# Nanobody edits against a Leuconostoc DUF4325 protein

A glutamate in a short acidic loop marked the middle of the binding site on the target, a DUF4325 domain-containing protein from Leuconostoc (the sequence may be a single domain of it). Around it lay a hydrophobic helix face and a second loop bearing a tyrosine and a glycine. The structures and binding effects described here were all computed, and none was measured.

Target sequence: MIVYVHDIVEDSFSPIFGKLLWQEVEKNGNVVRESEITLDFYGIDGFTTLFFNAMFIEIKEKYAKEQALKIIDKIIIKNIGDNDVKTFYRSQRGIKSKIDPENV

Starting nanobody (VHH): QVQLQESGGGLVQSGGSLRLSCAASRNIFPFNSFGWYRQAPGNQRELVASIRKDGTTVYVDSVKGRFTISRDIAENTVYLQMNSLNPEDTAVYYCKGVEWIGRRNTEYWGKGTQVTVSS

This is the structural model for those sequences.
Amino acid sequence: MIVYVHDIVEDSFSPIFGKLLWQEVEKNGNVVRESEITLDFYGIDGFTTLFFNAMFIEIKEKYAKEQALKIIDKIIIKNIGDNDVKTFYRSQRGIKSKIDPENV
Amino acid sequence: QVQLQESGGGLVQSGGSLRLSCAASRNIFPFNSFGWYRQAPGNQRELVASIRKDGTTVYVDSVKGRFTISRDIAENTVYLQMNSLNPEDTAVYYCKGVEWIGRRNTEYWGKGTQVTVSS
């Protein structure tokens, strides 16, 4: 599935929009069954760790450990600027460590 | 290009109400969304409420049930009705508009209006 971030979020820094982004992903399909979940960042930038943490927390809180990790690994980011890529992966590493402290 | 001008701020006692206005210099119908943000001294600017072109609204938890965002397309104005105000609502309030132009989210900000809530 493909989700266009600029259609979902009103800014790139408020945690509530990170949460709402993931809620919209869940509305677009069954994230457990999908082989890939593409987030397309065309036309929007300036993302914060708070934004992406709020997004990843939605996954951590809804799914069991093994399933949450599988879902996170299906996320493909496209059309994202270099600084936002770094922020995304910093947040991803952080949430993975909280989900599975022994398998970082 | 648009100019946004906030008004309606001021000093109000705890439990009181204020209505903020954000007047746009052109038709607001093309905008994807408008939002109200606030910044208290020593804090980062934070979202308060937003309204999309389709009328969908978003509120942060701290203002839910007390604040209402709305718009009047004919008057090119966006509003924030603030009820049951408390001192923690004290901040400069900014209006933001977002327009999708040239395949980019283009943001426009007002200069802000001060809201001060006394105990």

Residues are numbered sequentially along each chain, without an antibody numbering scheme. At the start, binder S33, R52 and K96 converged on the glutamate, target E10. Binder Y37, L47 and V58 covered target F13, F17, I16 and L20, while CDR3 reached target H6, Y42 and G43. Every edit was made in the binder, and each variant was built on, and compared with, the best design so far.

## Variant 1: N105Y

N105, in CDR3, made a backbone-to-backbone hydrogen bond with target G43. With tyrosine there, the nanobody was a much poorer predicted binder, and the edit was dropped.

No reliable pose emerged. A backbone bond does not require a particular side chain, but the large phenol may have been hard to accommodate where the two chains came so close.

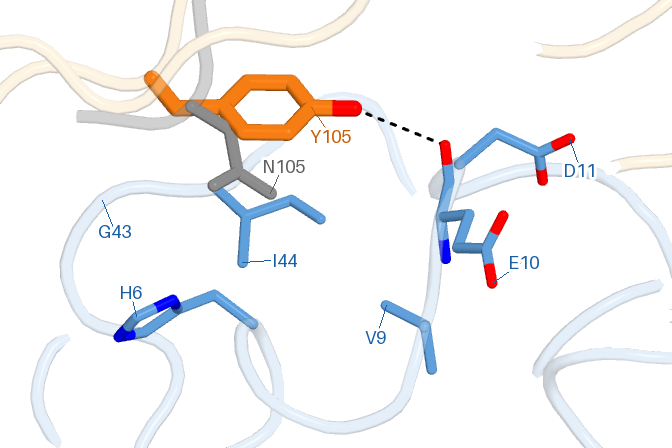
N105Y near target H6, E10, G43 and I44, with the old side chain gray, the new one orange and target residues blue. Each close-up shows one of several predicted models, with close polar atoms joined by dashes; the text counts only contacts that most of the models share.

## Variant 2: S33H and R52V

S33 in CDR1 rested against target E10. R52 in CDR2 formed a salt bridge with E10, lay against I8 and hydrogen-bonded to the backbone of D7 and I8. The double variant was predicted to bind far more weakly and was set aside.

It could not be placed on the target with confidence. Valine lacks arginine's reach, charge and hydrogen-bond donors, and histidine may have crowded E10, but the two effects could not be separated.

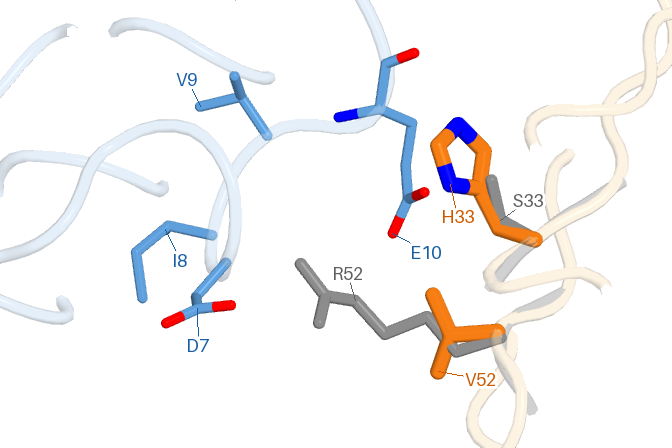
S33H and R52V laid onto the earlier pose, beside target D7, I8, V9 and E10.

## Variant 3: W100F and R103G

Both edits fell in CDR3, where W100 lay against target H6, Y42 and G43, and R103 against Y42. The result was a better predicted binder and became the best design so far.

F100 retained H6 and Y42, while G103 only grazed Y42 and G43. Contacts around target E10 also changed: it gained hydrogen bonds from binder Y37 and the G35 backbone, while R52 lost its salt bridge to E10 and its bond to the I8 backbone. A slimmer CDR3 may have let the nanobody settle differently, though neither edit could be credited alone.

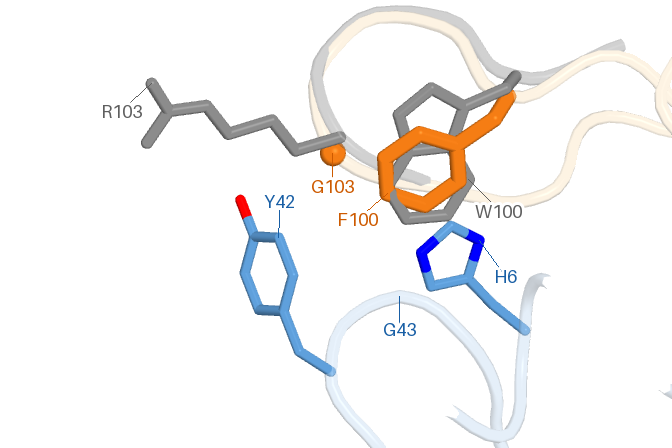
W100F and R103G beside target H6, Y42 and G43.

## Variant 4: G35N

G35, in CDR1, hydrogen-bonded to target E10 through its backbone. Asparagine made the nanobody a poorer predicted binder, so glycine stayed.

N35 hardly reached E10, which lost its hydrogen bonds to binder Y37 and S50. New bonds from S33 and R52 did not make up the difference. The added side chain probably took up space that helped the glutamate sit among its partners.

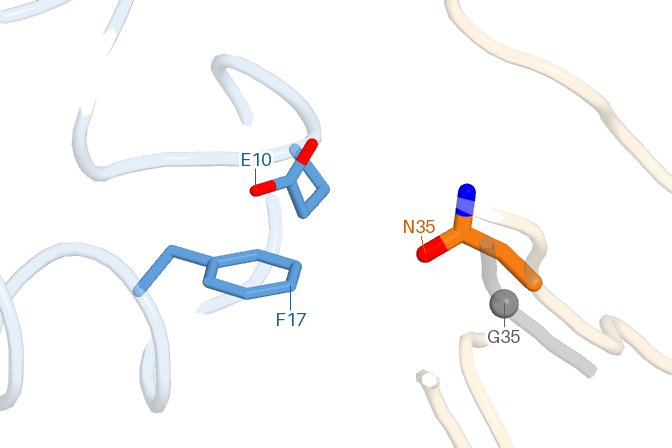
G35N with target E10 and F17.

## Variant 5: T56L

T56, in CDR2, only brushed target L20. The leucine variant was predicted to bind more tightly and, with W100F and R103G retained, became the best design so far.

L56 packed against L20. A longer, nonpolar side chain suits this hydrophobic helix face and probably covered surface that threonine had left exposed. Elsewhere, target E10 exchanged hydrogen bonds from binder G35 and S50 for one from S33, and R52 regained its bond to the target I8 backbone.

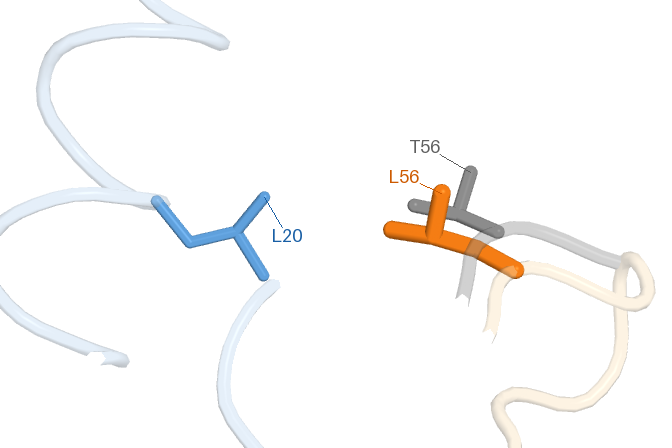
T56L next to target L20.

## Variant 6: N105L

By this stage N105 touched target H6 and hydrogen-bonded to its backbone, besides pairing with the G43 backbone. With leucine, the nanobody was predicted to bind much more weakly, and the edit was discarded.

The pose shifted, leaving L105 against target I8 and E24 and breaking the bond from binder Y37 to E10. Leucine is close to asparagine in size but has no polar side-chain group, which suggests that the amide helped hold CDR3 in place.

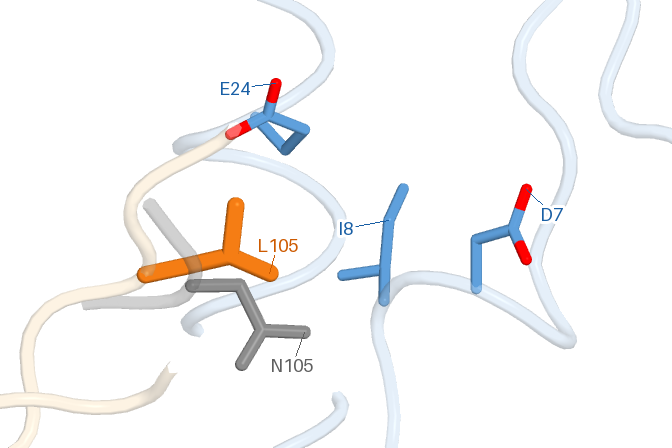
N105L with target D7, I8 and E24, the old binder laid onto the new pose.

## Variant 7: F100P

The ring of F100 sat against target H6 and Y42. Proline gave a far poorer predicted binder and was not kept.

P100 found no lasting contact, and binder R104 lost its salt bridge with target D45. Proline both removes the aromatic surface and constrains the backbone, so it may have disturbed the neighboring part of CDR3 too.

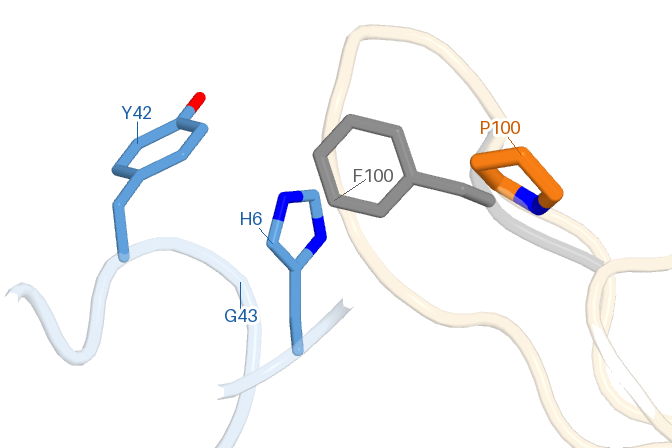
F100P near target H6, Y42 and G43.

## Variant 8: S50K

S50, in CDR2, lay against target E10. The lysine variant was predicted to bind far more weakly, and serine was retained.

The complex had no dependable pose. A positive charge might seem to suit a glutamate, but binder K96 already supplied one, and a long lysine probably did not fit in the space serine had occupied.

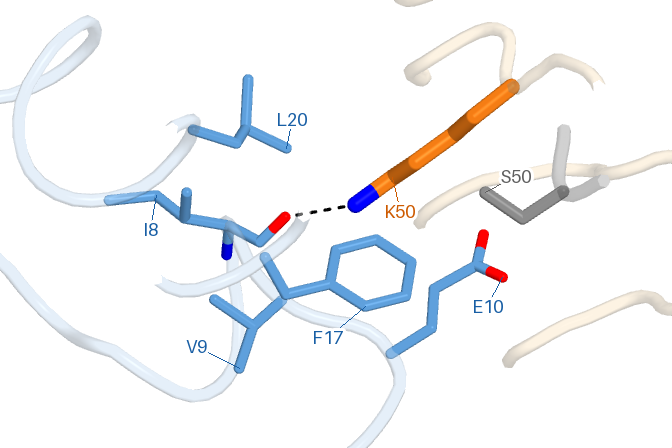
S50K among target I8, V9, E10, F17 and L20.

## Variant 9: F100I and G103Y

F100 contacted target H6 and Y42, while G103 skimmed Y42 and G43. Together the replacements made a much poorer predicted binder, and neither was carried forward.

I100 held only H6, with Y103 taking over the contact with Y42. Binder N105 lost its bond to the H6 backbone, and Y37 no longer packed against target E10. Moving the aromatic ring along CDR3 apparently did not reproduce the earlier fit, although either edit could have been responsible.

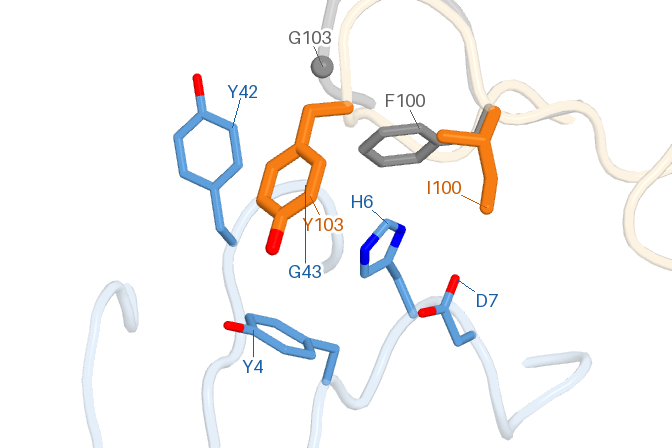
F100I and G103Y beside target H6, Y42 and G43.

## Variant 10: Y59L and K96N

Y59, in CDR2, had only marginal contact with target I16. K96, in CDR3, lay along target E10, forming a salt bridge with its side chain and a hydrogen bond to its backbone. This variant was predicted to bind much more weakly and was abandoned.

Its placement on the target was uncertain. Asparagine is too short and too neutral to do what K96 did, making that edit the likelier cause, though Y59L may have contributed.

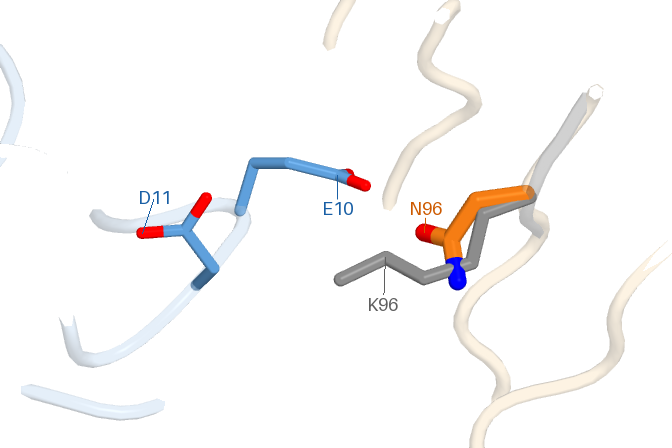
K96N laid onto the earlier pose, near target E10 and D11.

## Variant 11: G35F

G35 now made only slight contact with target E10. Putting phenylalanine there produced a far poorer predicted binder, and glycine again stayed.

No convincing pose was found. As with G35N, crowding was the likely reason, and a bulky nonpolar ring is also an unsuitable neighbor for a carboxylate.

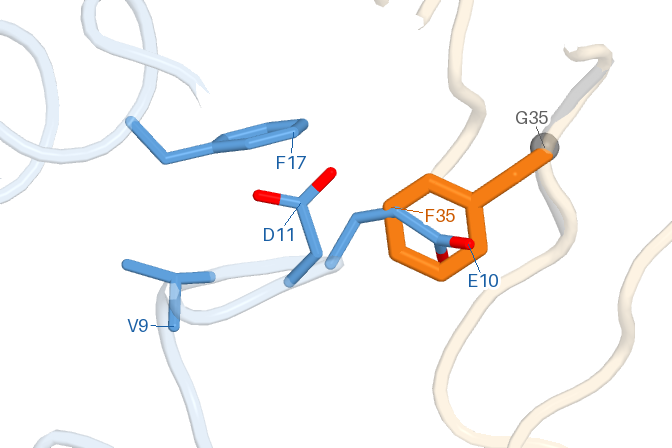
G35F laid onto the earlier pose, with target V9, E10, D11 and F17.

## Variant 12: R104L and N105L

R104 formed a salt bridge with target D45, and N105 bonded to the backbones of target H6 and G43. With two leucines, the nanobody was predicted to bind far more weakly, so both original residues remained.

The variant had no trustworthy pose. Leucine cannot pair with the charge of D45, but N105L alone had already been very damaging, so the cost of R104L was unknown.

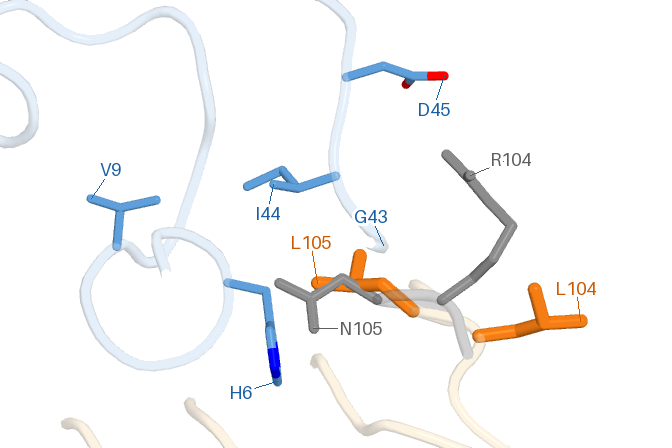
R104L and N105L laid onto the earlier pose, beside target H6, G43, I44 and D45.

## Variant 13: N105F

This edit again replaced the asparagine that bonded to target H6 and G43. The variant was a poorer predicted binder and was not adopted.

F105 kept the backbone pairing with G43 and packed against target H6, E10 and I44, but the hydrogen bond to H6 was gone. A ring could therefore fit, so size alone did not explain the tyrosine result, obtained on the starting design. The added packing seemed not to repay the loss of the amide.

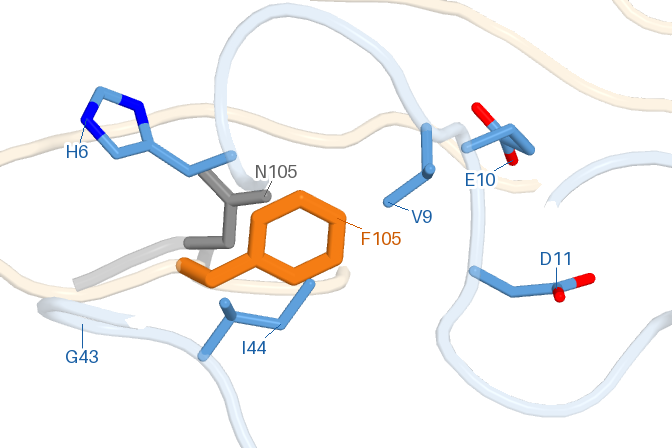
N105F among target H6, E10, G43 and I44.

## Variant 14: F34T and Y59R

F34 in CDR1 and Y59 in CDR2 scarcely touched target E10 and I16, respectively. The pair of edits gave a poorer predicted binder and was dropped.

The new residues were equally peripheral, so their contacts did not explain the result. Bonds around E10 rearranged, and binder N105 lost its bond to target H6. Position 34 usually points into a nanobody's core, so the effect may have come through the fold.

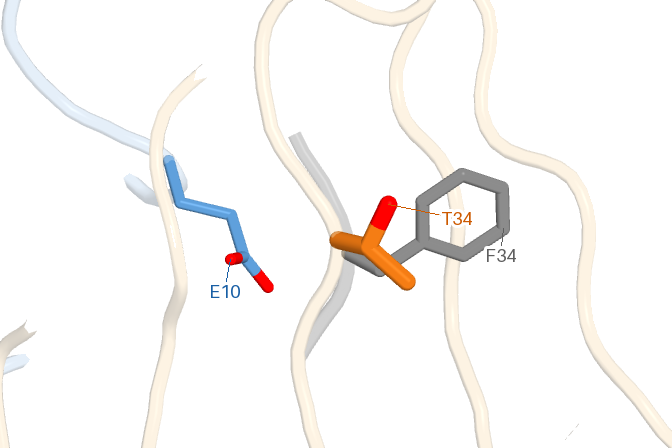
F34T near target E10.

## Variant 15: F34V and F100W

F34 lay at the fringe of target E10, and F100 rested on target H6 and Y42. The variant, which restored the starting tryptophan, was predicted to bind much more weakly and was not kept.

W100 touched G43 as well as H6 and Y42, V34 remained peripheral, and binder N105 again lost its bond to H6. A smaller core residue, a larger ring in CDR3, or both may have unsettled the fit.

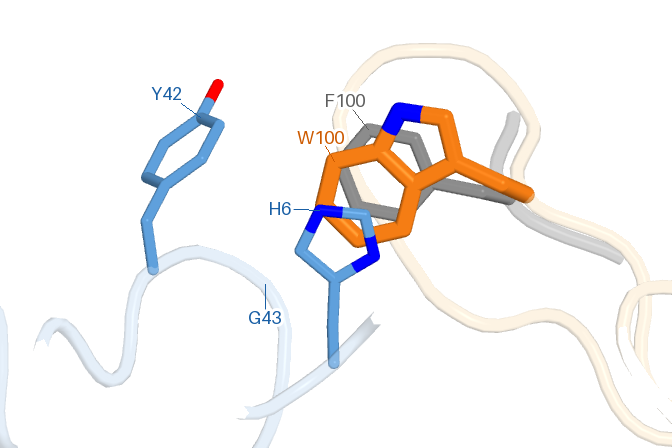
F100W beside target H6, Y42 and G43.

## Variant 16: F34L and G35D

Both F34 and G35 made only glancing contact with target E10. Replacing them yielded a much poorer predicted binder, and the best design so far was unchanged.

No pose could be assigned with confidence. Aspartate probably added charge repulsion with E10 to the crowding suspected at position 35, while the share due to F34L was unresolved.

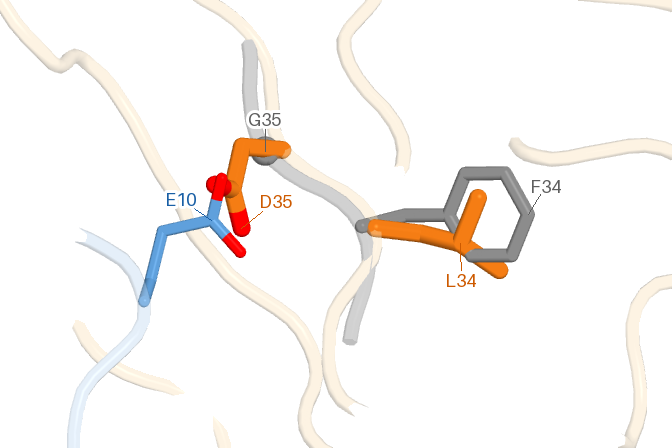
F34L and G35D laid onto the earlier pose, near target E10.

## Variant 17: P30S and V98A

P30, in CDR1, had no persistent target contact, and V98, in CDR3, just reached target E10. This variant was predicted to bind far more weakly and was discarded.

Neither new residue held a contact, yet E10 lost its hydrogen bonds to binder S33 and Y37 while gaining one from S50. The original residues may have supported the loop shapes around E10, an indirect role that their contacts would not reveal.

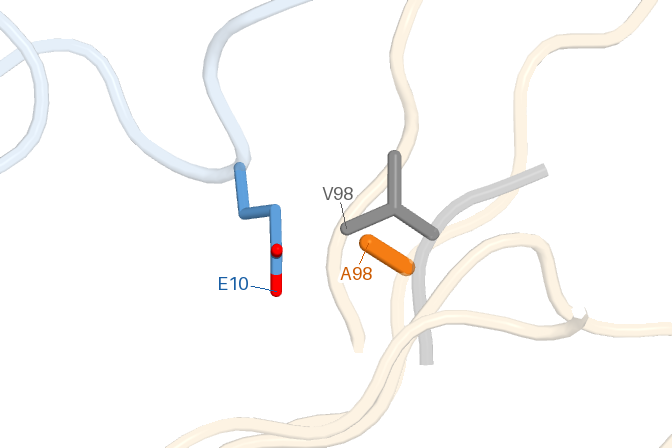
V98A near target E10.

## The best design and what the target wants

Variant 5, carrying T56L, W100F and R103G, was the best overall. It was a much better predicted binder than the starting nanobody, and its interface was modelled with confidence.

Final sequence: QVQLQESGGGLVQSGGSLRLSCAASRNIFPFNSFGWYRQAPGNQRELVASIRKDGLTVYVDSVKGRFTISRDIAENTVYLQMNSLNPEDTAVYYCKGVEFIGGRNTEYWGKGTQVTVSS

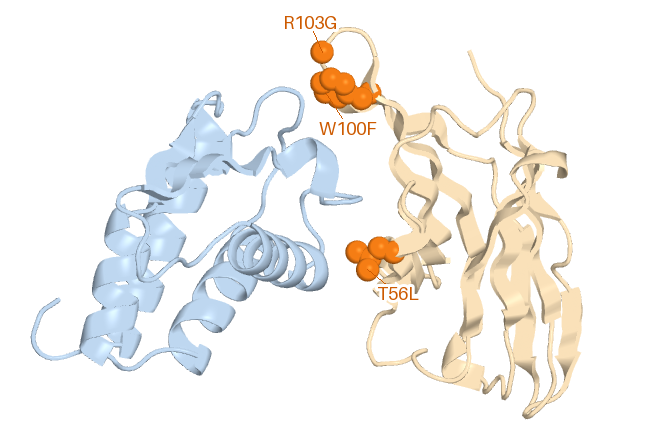
The final complex, with the target pale blue, the binder pale orange and side chains that differ from the start as orange spheres.

The predictions favored a snug, polar pocket for target E10, with binder K96 supplying the positive charge and S33 and Y37 the hydrogen bonds. They favored keeping G35 and S50 small, since every larger replacement fared worse, even a lysine of complementary charge. Nearby, binder R52 ended up bonded to the target I8 backbone and paired with E24.

On the hydrophobic face, the predictions favored nonpolar cover. Leucine at binder position 56, against target L20, was the only edit that helped when tested alone. It joined Y37, L47 and V58, which covered target F13, F17 and I16 and were never varied.

In CDR3, the favored arrangement was phenylalanine at 100 against target H6 and Y42, together with glycine at 103, arginine at 104 facing D45, and asparagine at 105 bonding to the H6 and G43 backbones. The predictions argued against proline at 100 and against aromatic or aliphatic replacements at 105. They also suggested caution with binder P30, F34, Y59 and V98: these made little or no contact, yet every paired edit involving them gave a poorer predicted binder.